# Mutating a helical minibinder against a DsrH/TusB family protein

The site on this target, a DsrH/TusB family sulfur metabolism protein from Psychrosphaera, asks a binder to handle several kinds of chemistry at once. One helix presents a tryptophan among valine and threonine side chains. Nearby, a loop and a strand expose backbone groups that can form hydrogen bonds, while another patch mixes arginines with aspartates. A binder has to cover the nonpolar surface while compensating polar groups for the water they lose.

Target sequence: MNQTTLHLIFSPDAWTKAKPLVDVNDQVLLLQDAVYLVAKNDLGHNCKQVFVRQLDMSARNIHPAADYIVIDDTKWVELTTAAHNLISW

Starting minibinder, 67 residues: MSEAEARKMESNVNQAISLFEREIANYERLLKELDDSSDDDKKKRKQYEIQKESLKRVKEEFKAQLN

Folding the sequences together gives this model.
């Protein structure tokens, strides 16, 4: 049974709140100012799937390491429709 | 797709739309607060407009899933 939660992270502070509650098999999507977290590589590796929104990175001139999955908004819709749960932070 | 799965998908999509509406409203508030007298505020205005319009676009993509 697919029990994947998609966590929407809108800021670094939101990640601080979400991090202890994210399961290893969940999905994390970094949005807005949260995309700065990829530049520091300080998310840790508690979650296997960490996505980052392309538009938010481009607006901030950020280029993630290879371990992050860059997505467009069409992929964001697909992740949301496929997820078991959606939680925003 | 089962009926339960369809209801869950619709719930997720509606929750996302509500989040986008909240963030759009936040950008609209930020735009109203800007004073275009500085170069920094002109740059912020451009960034906020881009982010707001992007959220409006993704909101419409999400709404299309409900049809």
């Amino acid at each position: 049974m697919n029990q994947t939660t998609l966590h929407l992270i809108f800021s670094p502070d939101a990640w601080t709140k979400a991090k202890p509650l994210v399961d290893v098999n969940d999905q994390v999507l970094l949005l807005q100012d949260a995309v700065y977290l990829v530049a520091k590589n300080d998310l840790g590796h508690n979650c296997k799937q960490v996505f980052v929104r392309q538009l938010d990175m481009s607006a901030r001139n950020i280029h993630p390491a290879a371990d992050y999955i860059v997505i467009d908004d069409t992929k964001w819709v697909e992740l949301t429709t496929a997820a078991h749960n959606l939680i925003s932070w | 797709m089962s009926e339960a799965e369809a209801r869950k998908m619709e719930s997720n999509v509606n929750q996302a739309i509500s989040l986008f509406e909240r963030e759009i409203a936040n950008y609209e508030r930020l735009l109203k607060e800007l004073d275009d007298s500085s170069d920094d505020d002109k740059k912020k205005r451009k960034q906020y407009e881009i982010q707001k319009e992007s959220l409006k676009r993704v909101k419409e993509e999400f709404k299309a899933q409900l049809n």

All structures here are computed, and the effect of each mutation is inferred from the predicted interface rather than measured. Each mutant is made from the working design, the best sequence up to that point, and is compared with it.

## K8R

Predicted affinity after K8R stands above that of the starting design. On the binder's first helix, Lys8 lies against target His84 and Asn85, hydrogen bonding to Asn85 and the His84 backbone. Arg8 stays against His84 but bonds to the backbone of target Thr81 and Ala83. Its guanidinium group offers several donors, which plausibly suit the carbonyls where the target helix ends. K8R enters the working design.

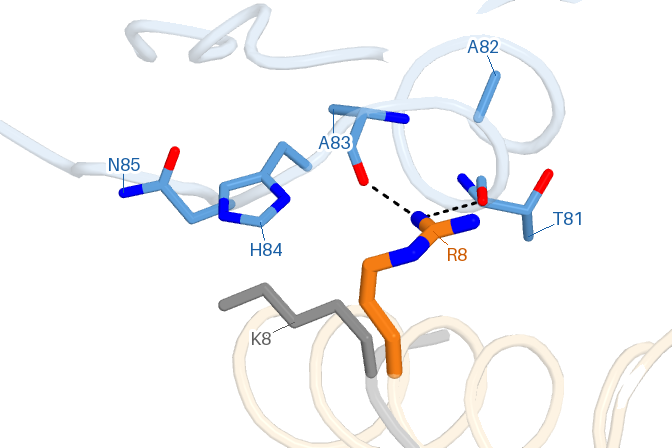
K8R, with the old side chain in gray, the new one in orange, and target residues Thr81 to Asn85 in blue. In every panel, a dashed line is a polar contact in that particular model; the discussion ignores those that don't recur across predictions.

## R8Y

The R8Y change seems to hurt predicted binding. Binder Tyr8 still touches target His84, but the backbone bonds to Thr81 and Ala83 disappear, as does a contact between binder Leu19 and target Phe10. A single hydroxyl on a rigid ring is probably a poor substitute for arginine's donors. Arg8 stays.

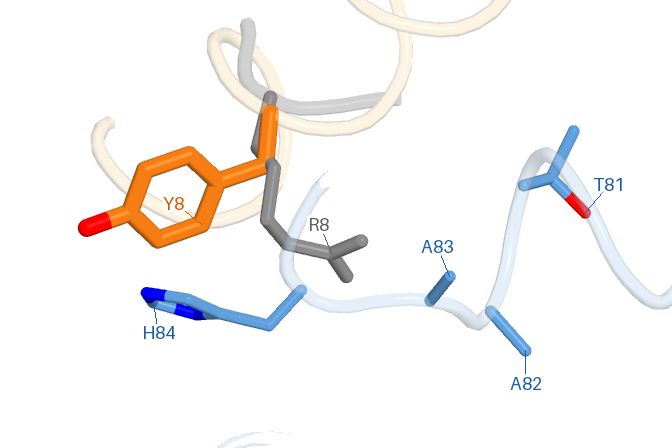
R8Y beside target Thr81, Ala82, Ala83 and His84.

## N12H

In the N12H mutant, modelled recognition of the target is far poorer. Binder Asn12, a turn along from Arg8, rests on target Thr80 and hydrogen bonds to the backbone of Thr80 and Ala83. With histidine there, the binder cannot be placed reliably, so its new contacts are unknown. The ring may be hard to accommodate so near the target backbone. The working design keeps Asn12.

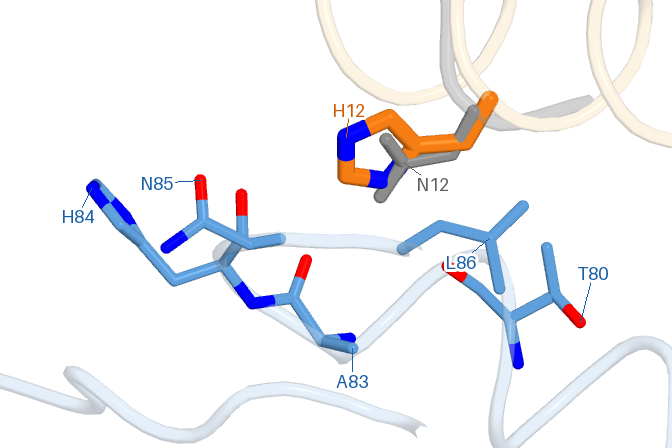
N12H with target Thr80 and Ala83 to Leu86.

## S54E

With S54E on the binder, computed affinity falls sharply relative to the working design. Ser54, on the second helix, hydrogen bonds to target Arg53 through both its side chain and its backbone. Glutamate might look like a natural partner for arginine, yet the mutant has no dependable docked arrangement. Losing the short hydroxyl contact may matter, as may the added length and charge. Ser54 is retained.

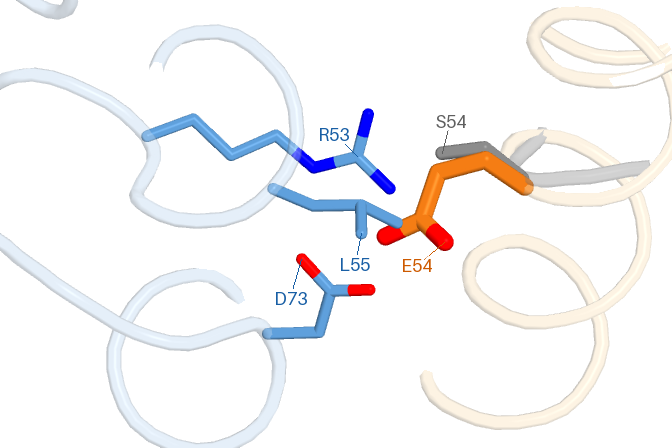
S54E laid onto the earlier design's pose, with target Arg53, Leu55 and Asp73.

## F62Y

Expected affinity after F62Y stands far below that of the working design. Phe62, on the binder's second helix, sits against target Trp76, Val77 and Thr80. Tyrosine adds only a hydroxyl, but the binder's position becomes uncertain. A reasonable inference is that this largely nonpolar patch accommodates a polar group badly. The mutation is dropped.

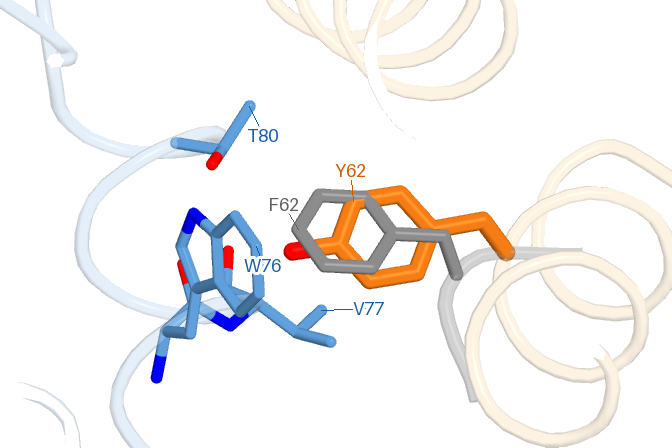
F62Y with target Trp76, Val77 and Thr80.

## Q47I

The Q47I change is predicted to help a great deal. Gln47, on the binder's second helix, has no consistent target contact, whereas Ile47 lies against target Arg60. Binder Ile50 also gains contacts with target Leu55 and Ala59, and binder Glu23 forms a hydrogen bond to target Gln32. In exchange, binder Leu19 leaves target Phe10, and the backbone of binder Ser54 loses its bond to target Arg53.

Arginine has a hydrocarbon stem beneath its charge, and covering it may help seat this end of the helix. The working design becomes K8R+Q47I.

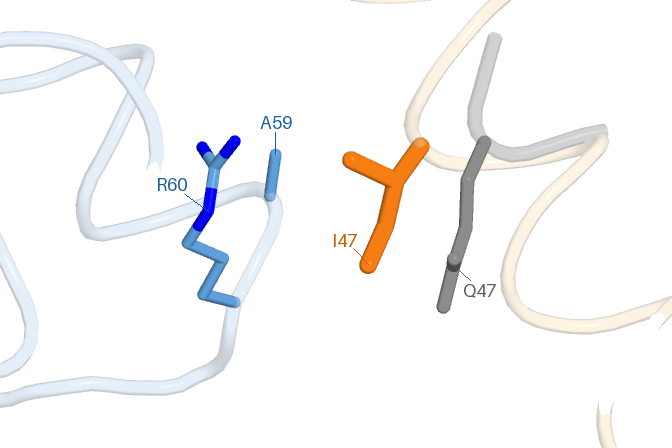
Q47I beside target Ala59 and Arg60.

## N12Q+A16G+F20Y+S54G

In this mutant, predicted recognition is much poorer, and no trustworthy complex emerges. Beforehand, binder Asn12 bonds to the target backbone, Ala16 grazes target Thr80 and Leu86, Phe20 rests on target Trp76, and Ser54 meets target Arg53 and Leu55. The mutations lengthen an amide, add a hydroxyl to a ring and put two glycines into helices, which glycine tends to destabilize. Any of these could contribute, and none is carried forward.

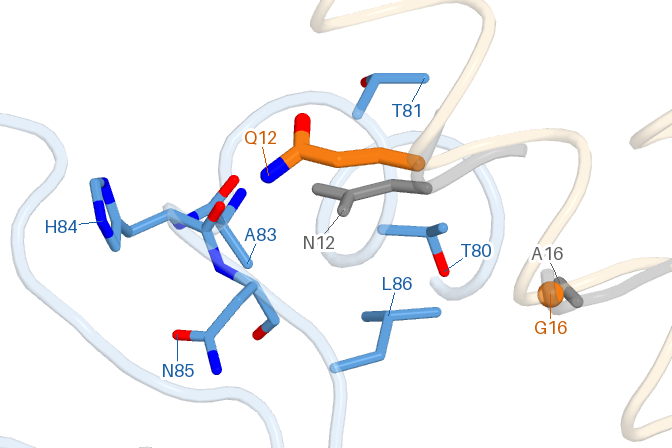
N12Q and A16G laid onto the earlier design's pose, with target Thr80, Thr81 and Ala83 to Leu86.

## Q51D

With Q51D on the binder, modelled affinity roughly matches that of the working design. Gln51, on the second helix, hydrogen bonds to target Asp56 and Arg60. Asp51 makes a salt bridge with Arg60 but brings its negative charge close to Asp56, and binder Ile50 and Ser54 both lose touch with target Leu55. The gain and the costs appear to cancel, and the working design is unchanged.

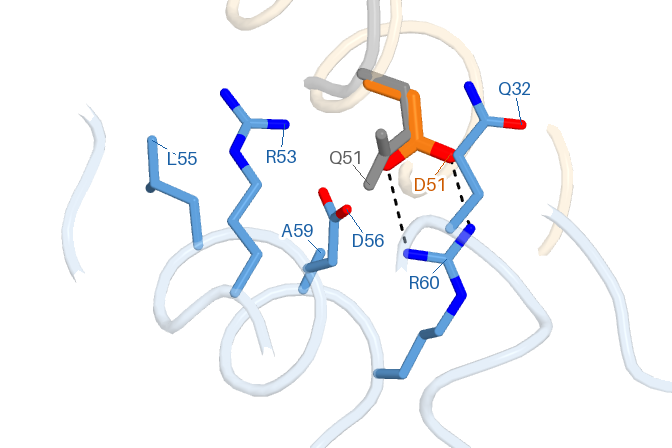
Q51D among target residues including Arg53, Leu55, Asp56 and Arg60.

## M9L+N12L+L19V+A64K

Computed affinity after these mutations stands far below that of the working design. Binder Leu9 touches target Thr81 as methionine did, Val19 keeps target Ser88 and adds Phe10, and Lys64, like the alanine it replaces, has no steady partner. Binder Leu12 lacks asparagine's bonds to the backbone of target Thr80 and Ala83 and only brushes that region.

Some contacts appear elsewhere, but binder Glu23, Ile47 and Ile50 part from target Gln32, Arg60 and Leu55, respectively. The changes spread across the interface, and the loss cannot be assigned to one mutation. The set is discarded.

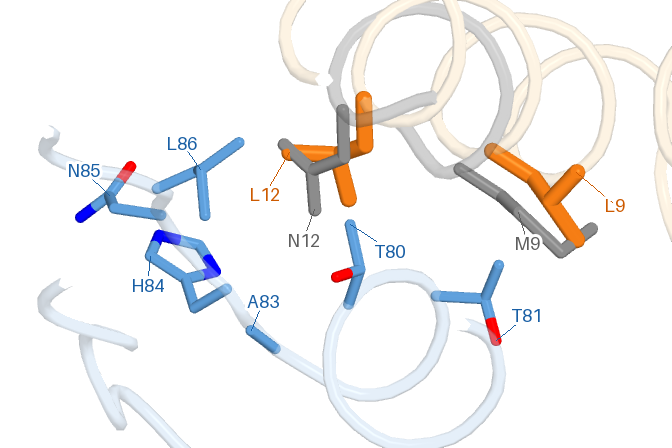
N12L and M9L with target Thr80, Thr81 and Ala83 to Leu86.

## L19M

The L19M change seems to hurt badly in the prediction. Leu19, on the binder's first helix, rests on target Ser88, while Met19 reaches to target Leu8 and Phe10 instead. The hydrogen bond from binder Glu23 to target Gln32 is lost. A branched side chain may hold this region better than a long flexible one, though the contacts hardly explain so large a drop. The mutation is not kept.

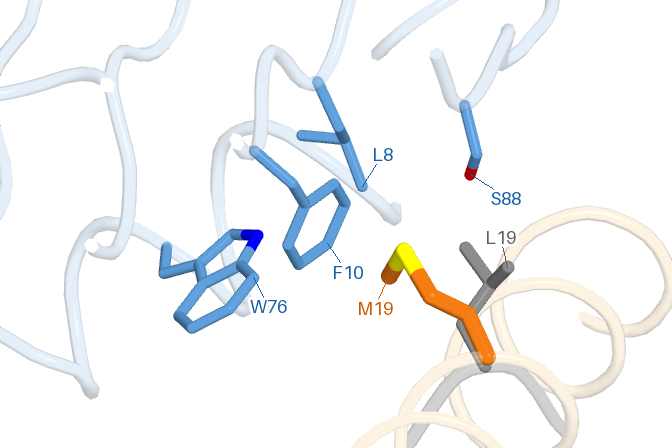
L19M with target Leu8, Phe10, Trp76 and Ser88.

## E5Y+L55M+E61A+F62D

In this mutant, expected recognition of the target is far poorer, and the binding geometry is unresolved. In the working design, binder Glu5 has no steady contact, binder Leu55 just reaches target Gln32, and binder Glu61 sits near the like charge of target Asp73. F62D is the natural suspect, since it swaps the ring covering target Trp76, Val77 and Thr80 for a carboxylate. That reading agrees with F62Y, but the other mutations may share the blame. None is adopted.

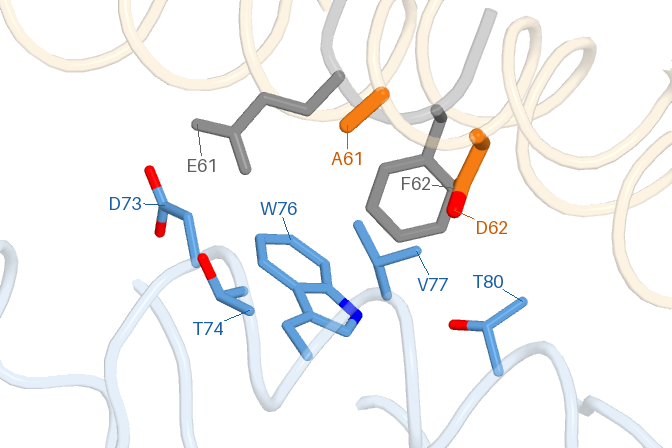
F62D and E61A with target Asp73, Thr74, Trp76, Val77 and Thr80.

## L19G

With L19G on the binder, predicted affinity decreases steeply. Where leucine lay against target Ser88, Gly19 only skims Ser88 and Phe10. Binder Asn12, Gln15 and Ala16 find new contacts on the target strand bearing Leu86 and Ser88, but Gln15 loses its bond to the Leu86 backbone. Binder Glu23 and Ile47 also lose target Gln32 and Arg60. Removing the side chain may loosen the helix or let it shift. The working design stands.

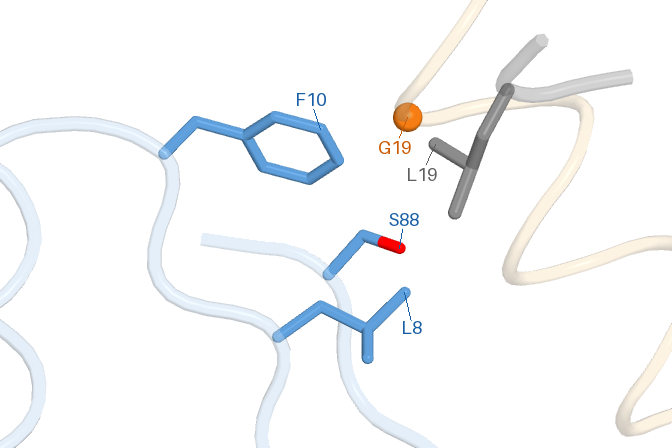
L19G beside target Leu8, Phe10 and Ser88.

## L19T+F20I+Q51D+E61L

Modelled affinity after this combination stands above that of the working design. Binder Thr19 keeps the contact with target Ser88, adds a hydrogen bond to it and touches Phe10. Binder Ile20 takes over from phenylalanine on target Trp76. Binder Asp51 again trades glutamine's hydrogen bonds for a salt bridge to target Arg60, close to Asp56. Binder Leu61 lies against target Asp73, where glutamate had placed a like charge.

Elsewhere, binder Ser54 regains its backbone bond to target Arg53, while binder Gln15 and Ile50 lose target Leu86 and Leu55. Since Q51D alone made little difference, the new hydrogen bond and the relief of repulsion are plausible contributors, but neither is isolated here. All four mutations join the working design.

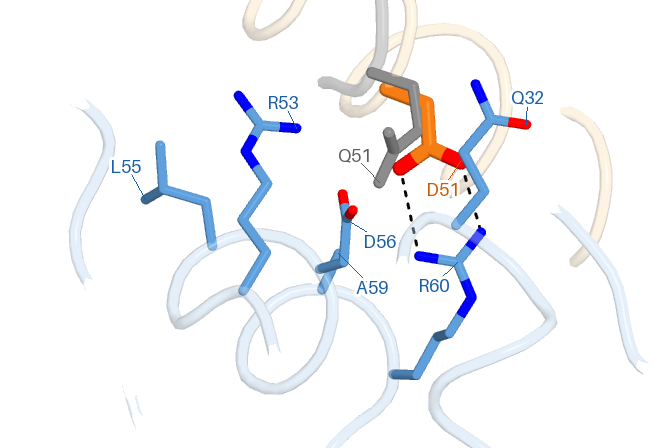
Q51D from the combined mutant, with target residues including Arg53, Asp56 and Arg60.

## E5D+N12L+E23H+K43E

These changes seem to do almost nothing to predicted binding. Binder positions 5 and 43 have no steady target contact before or after. Binder His23 reproduces glutamate's role, touching target Phe10 and Gln32 and hydrogen bonding to the latter. Binder Leu12 gives up asparagine's backbone bonds and rests on target Ala83 and Asn85, and binder Arg8 loses its backbone bonds too.

The contacts do not readily explain why this costs so little, although nonpolar packing may compensate. Leucine at position 12 is evidently tolerable in this setting, even though an earlier mutant containing it fared badly. The set is not carried forward.

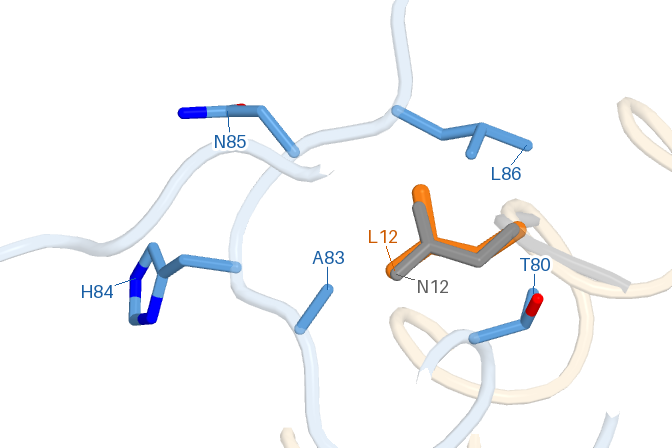
N12L with target Thr80, Ala83, His84, Asn85 and Leu86.

## N12V+V13S+D51E+Q65Y

In this mutant, computed recognition of the target is poorer. Binder Val12 touches target Thr80 and Leu86 without asparagine's hydrogen bonds, and Ser13 keeps only a faint contact with target Thr81, where valine also grazed Thr80. Binder Glu51 forms salt bridges with target Arg53 as well as Arg60, still near Asp56, and Tyr65 extends its position's contact from target Val77 to Thr81.

Binder Ser54 gains target Leu55 but loses its backbone bond to Arg53, and binder Ile50 leaves target Ala59. The added contacts apparently fail to offset the losses, and no single cause can be identified. The working design is kept.

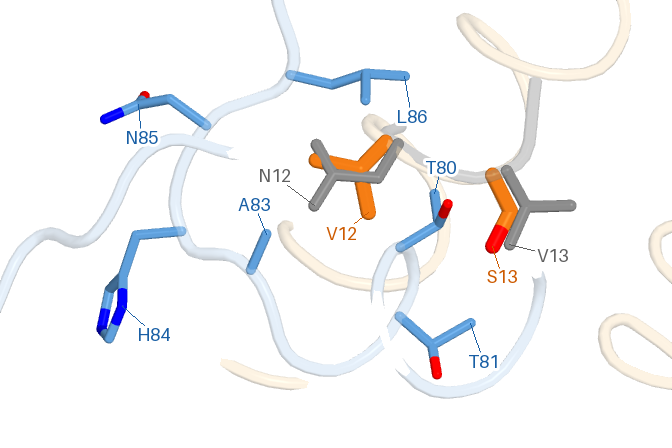
N12V and V13S with target Thr80, Thr81 and Ala83 to Leu86.

## L61D

With L61D on the binder, expected affinity is about level with that of the working design. Leu61 lies against target Asp73, whereas Asp61 makes only glancing contact with Asp73 and Val77. An acid returns at little cost, which suggests that leucine's packing is a minor contribution and cautions against crediting the earlier gain to E61L. The shorter aspartate may also avoid some of glutamate's repulsion. Leu61 stays.

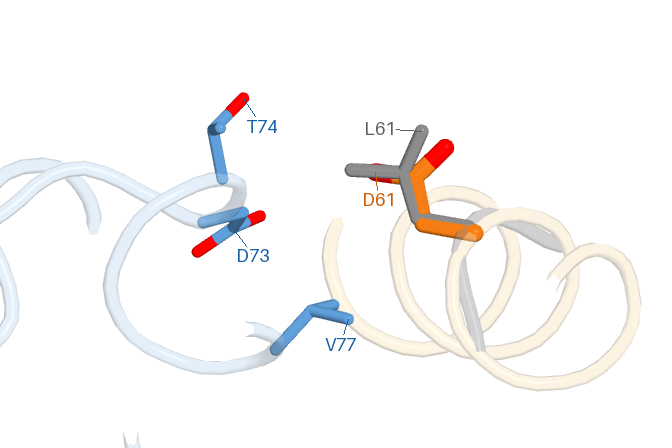
L61D beside target Asp73, Thr74 and Val77.

## The design carrying K8R+L19T+F20I+Q47I+Q51D+E61L

This is the best design of the series. It has a confidently modelled interface, and its predicted binding is far better than that of the start.

Final sequence: MSEAEARRMESNVNQAISTIEREIANYERLLKELDDSSDDDKKKRKIYEIDKESLKRVKELFKAQLN

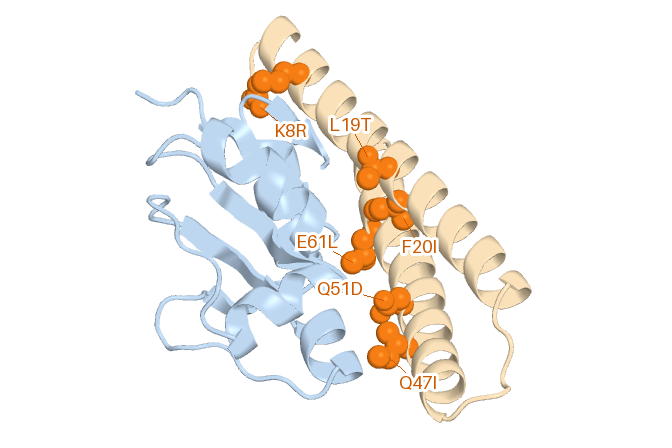
The whole final complex, with the target in pale blue, the binder in pale orange and the side chains that differ from the start as orange spheres.

## What this target wants from a binder

The predictions favor nonpolar cover for the target helix bearing Trp76, Val77 and Thr80, supplied by binder Ile20, Val58 and Phe62. At the charged patch, they favor a nonpolar side chain at binder position 47 against target Arg60, the clearest gain from a single mutation, and a small hydrogen-bonding serine at position 54 against target Arg53.

Along the binder's first helix, they favor arginine at position 8 and asparagine at 12, both bonding to the target backbone between Thr80 and Ala83, although one combination with Leu12 does about as well without those bonds. The best design also has a compact threonine at binder position 19, meeting target Phe10 and Ser88, and hydrogen-bonding partners for target Gln32 at positions 23 and 27. Binder positions 51 and 61 are more forgiving, accepting glutamine or aspartate and leucine or aspartate, respectively.

On the binder, the predictions disfavor tyrosine at 8, histidine at 12, methionine or glycine at 19, glutamate at 54 and added polarity at 62. They also give little reason to add an acid simply because a target arginine is near, since the arginines at this site have an aspartate beside them.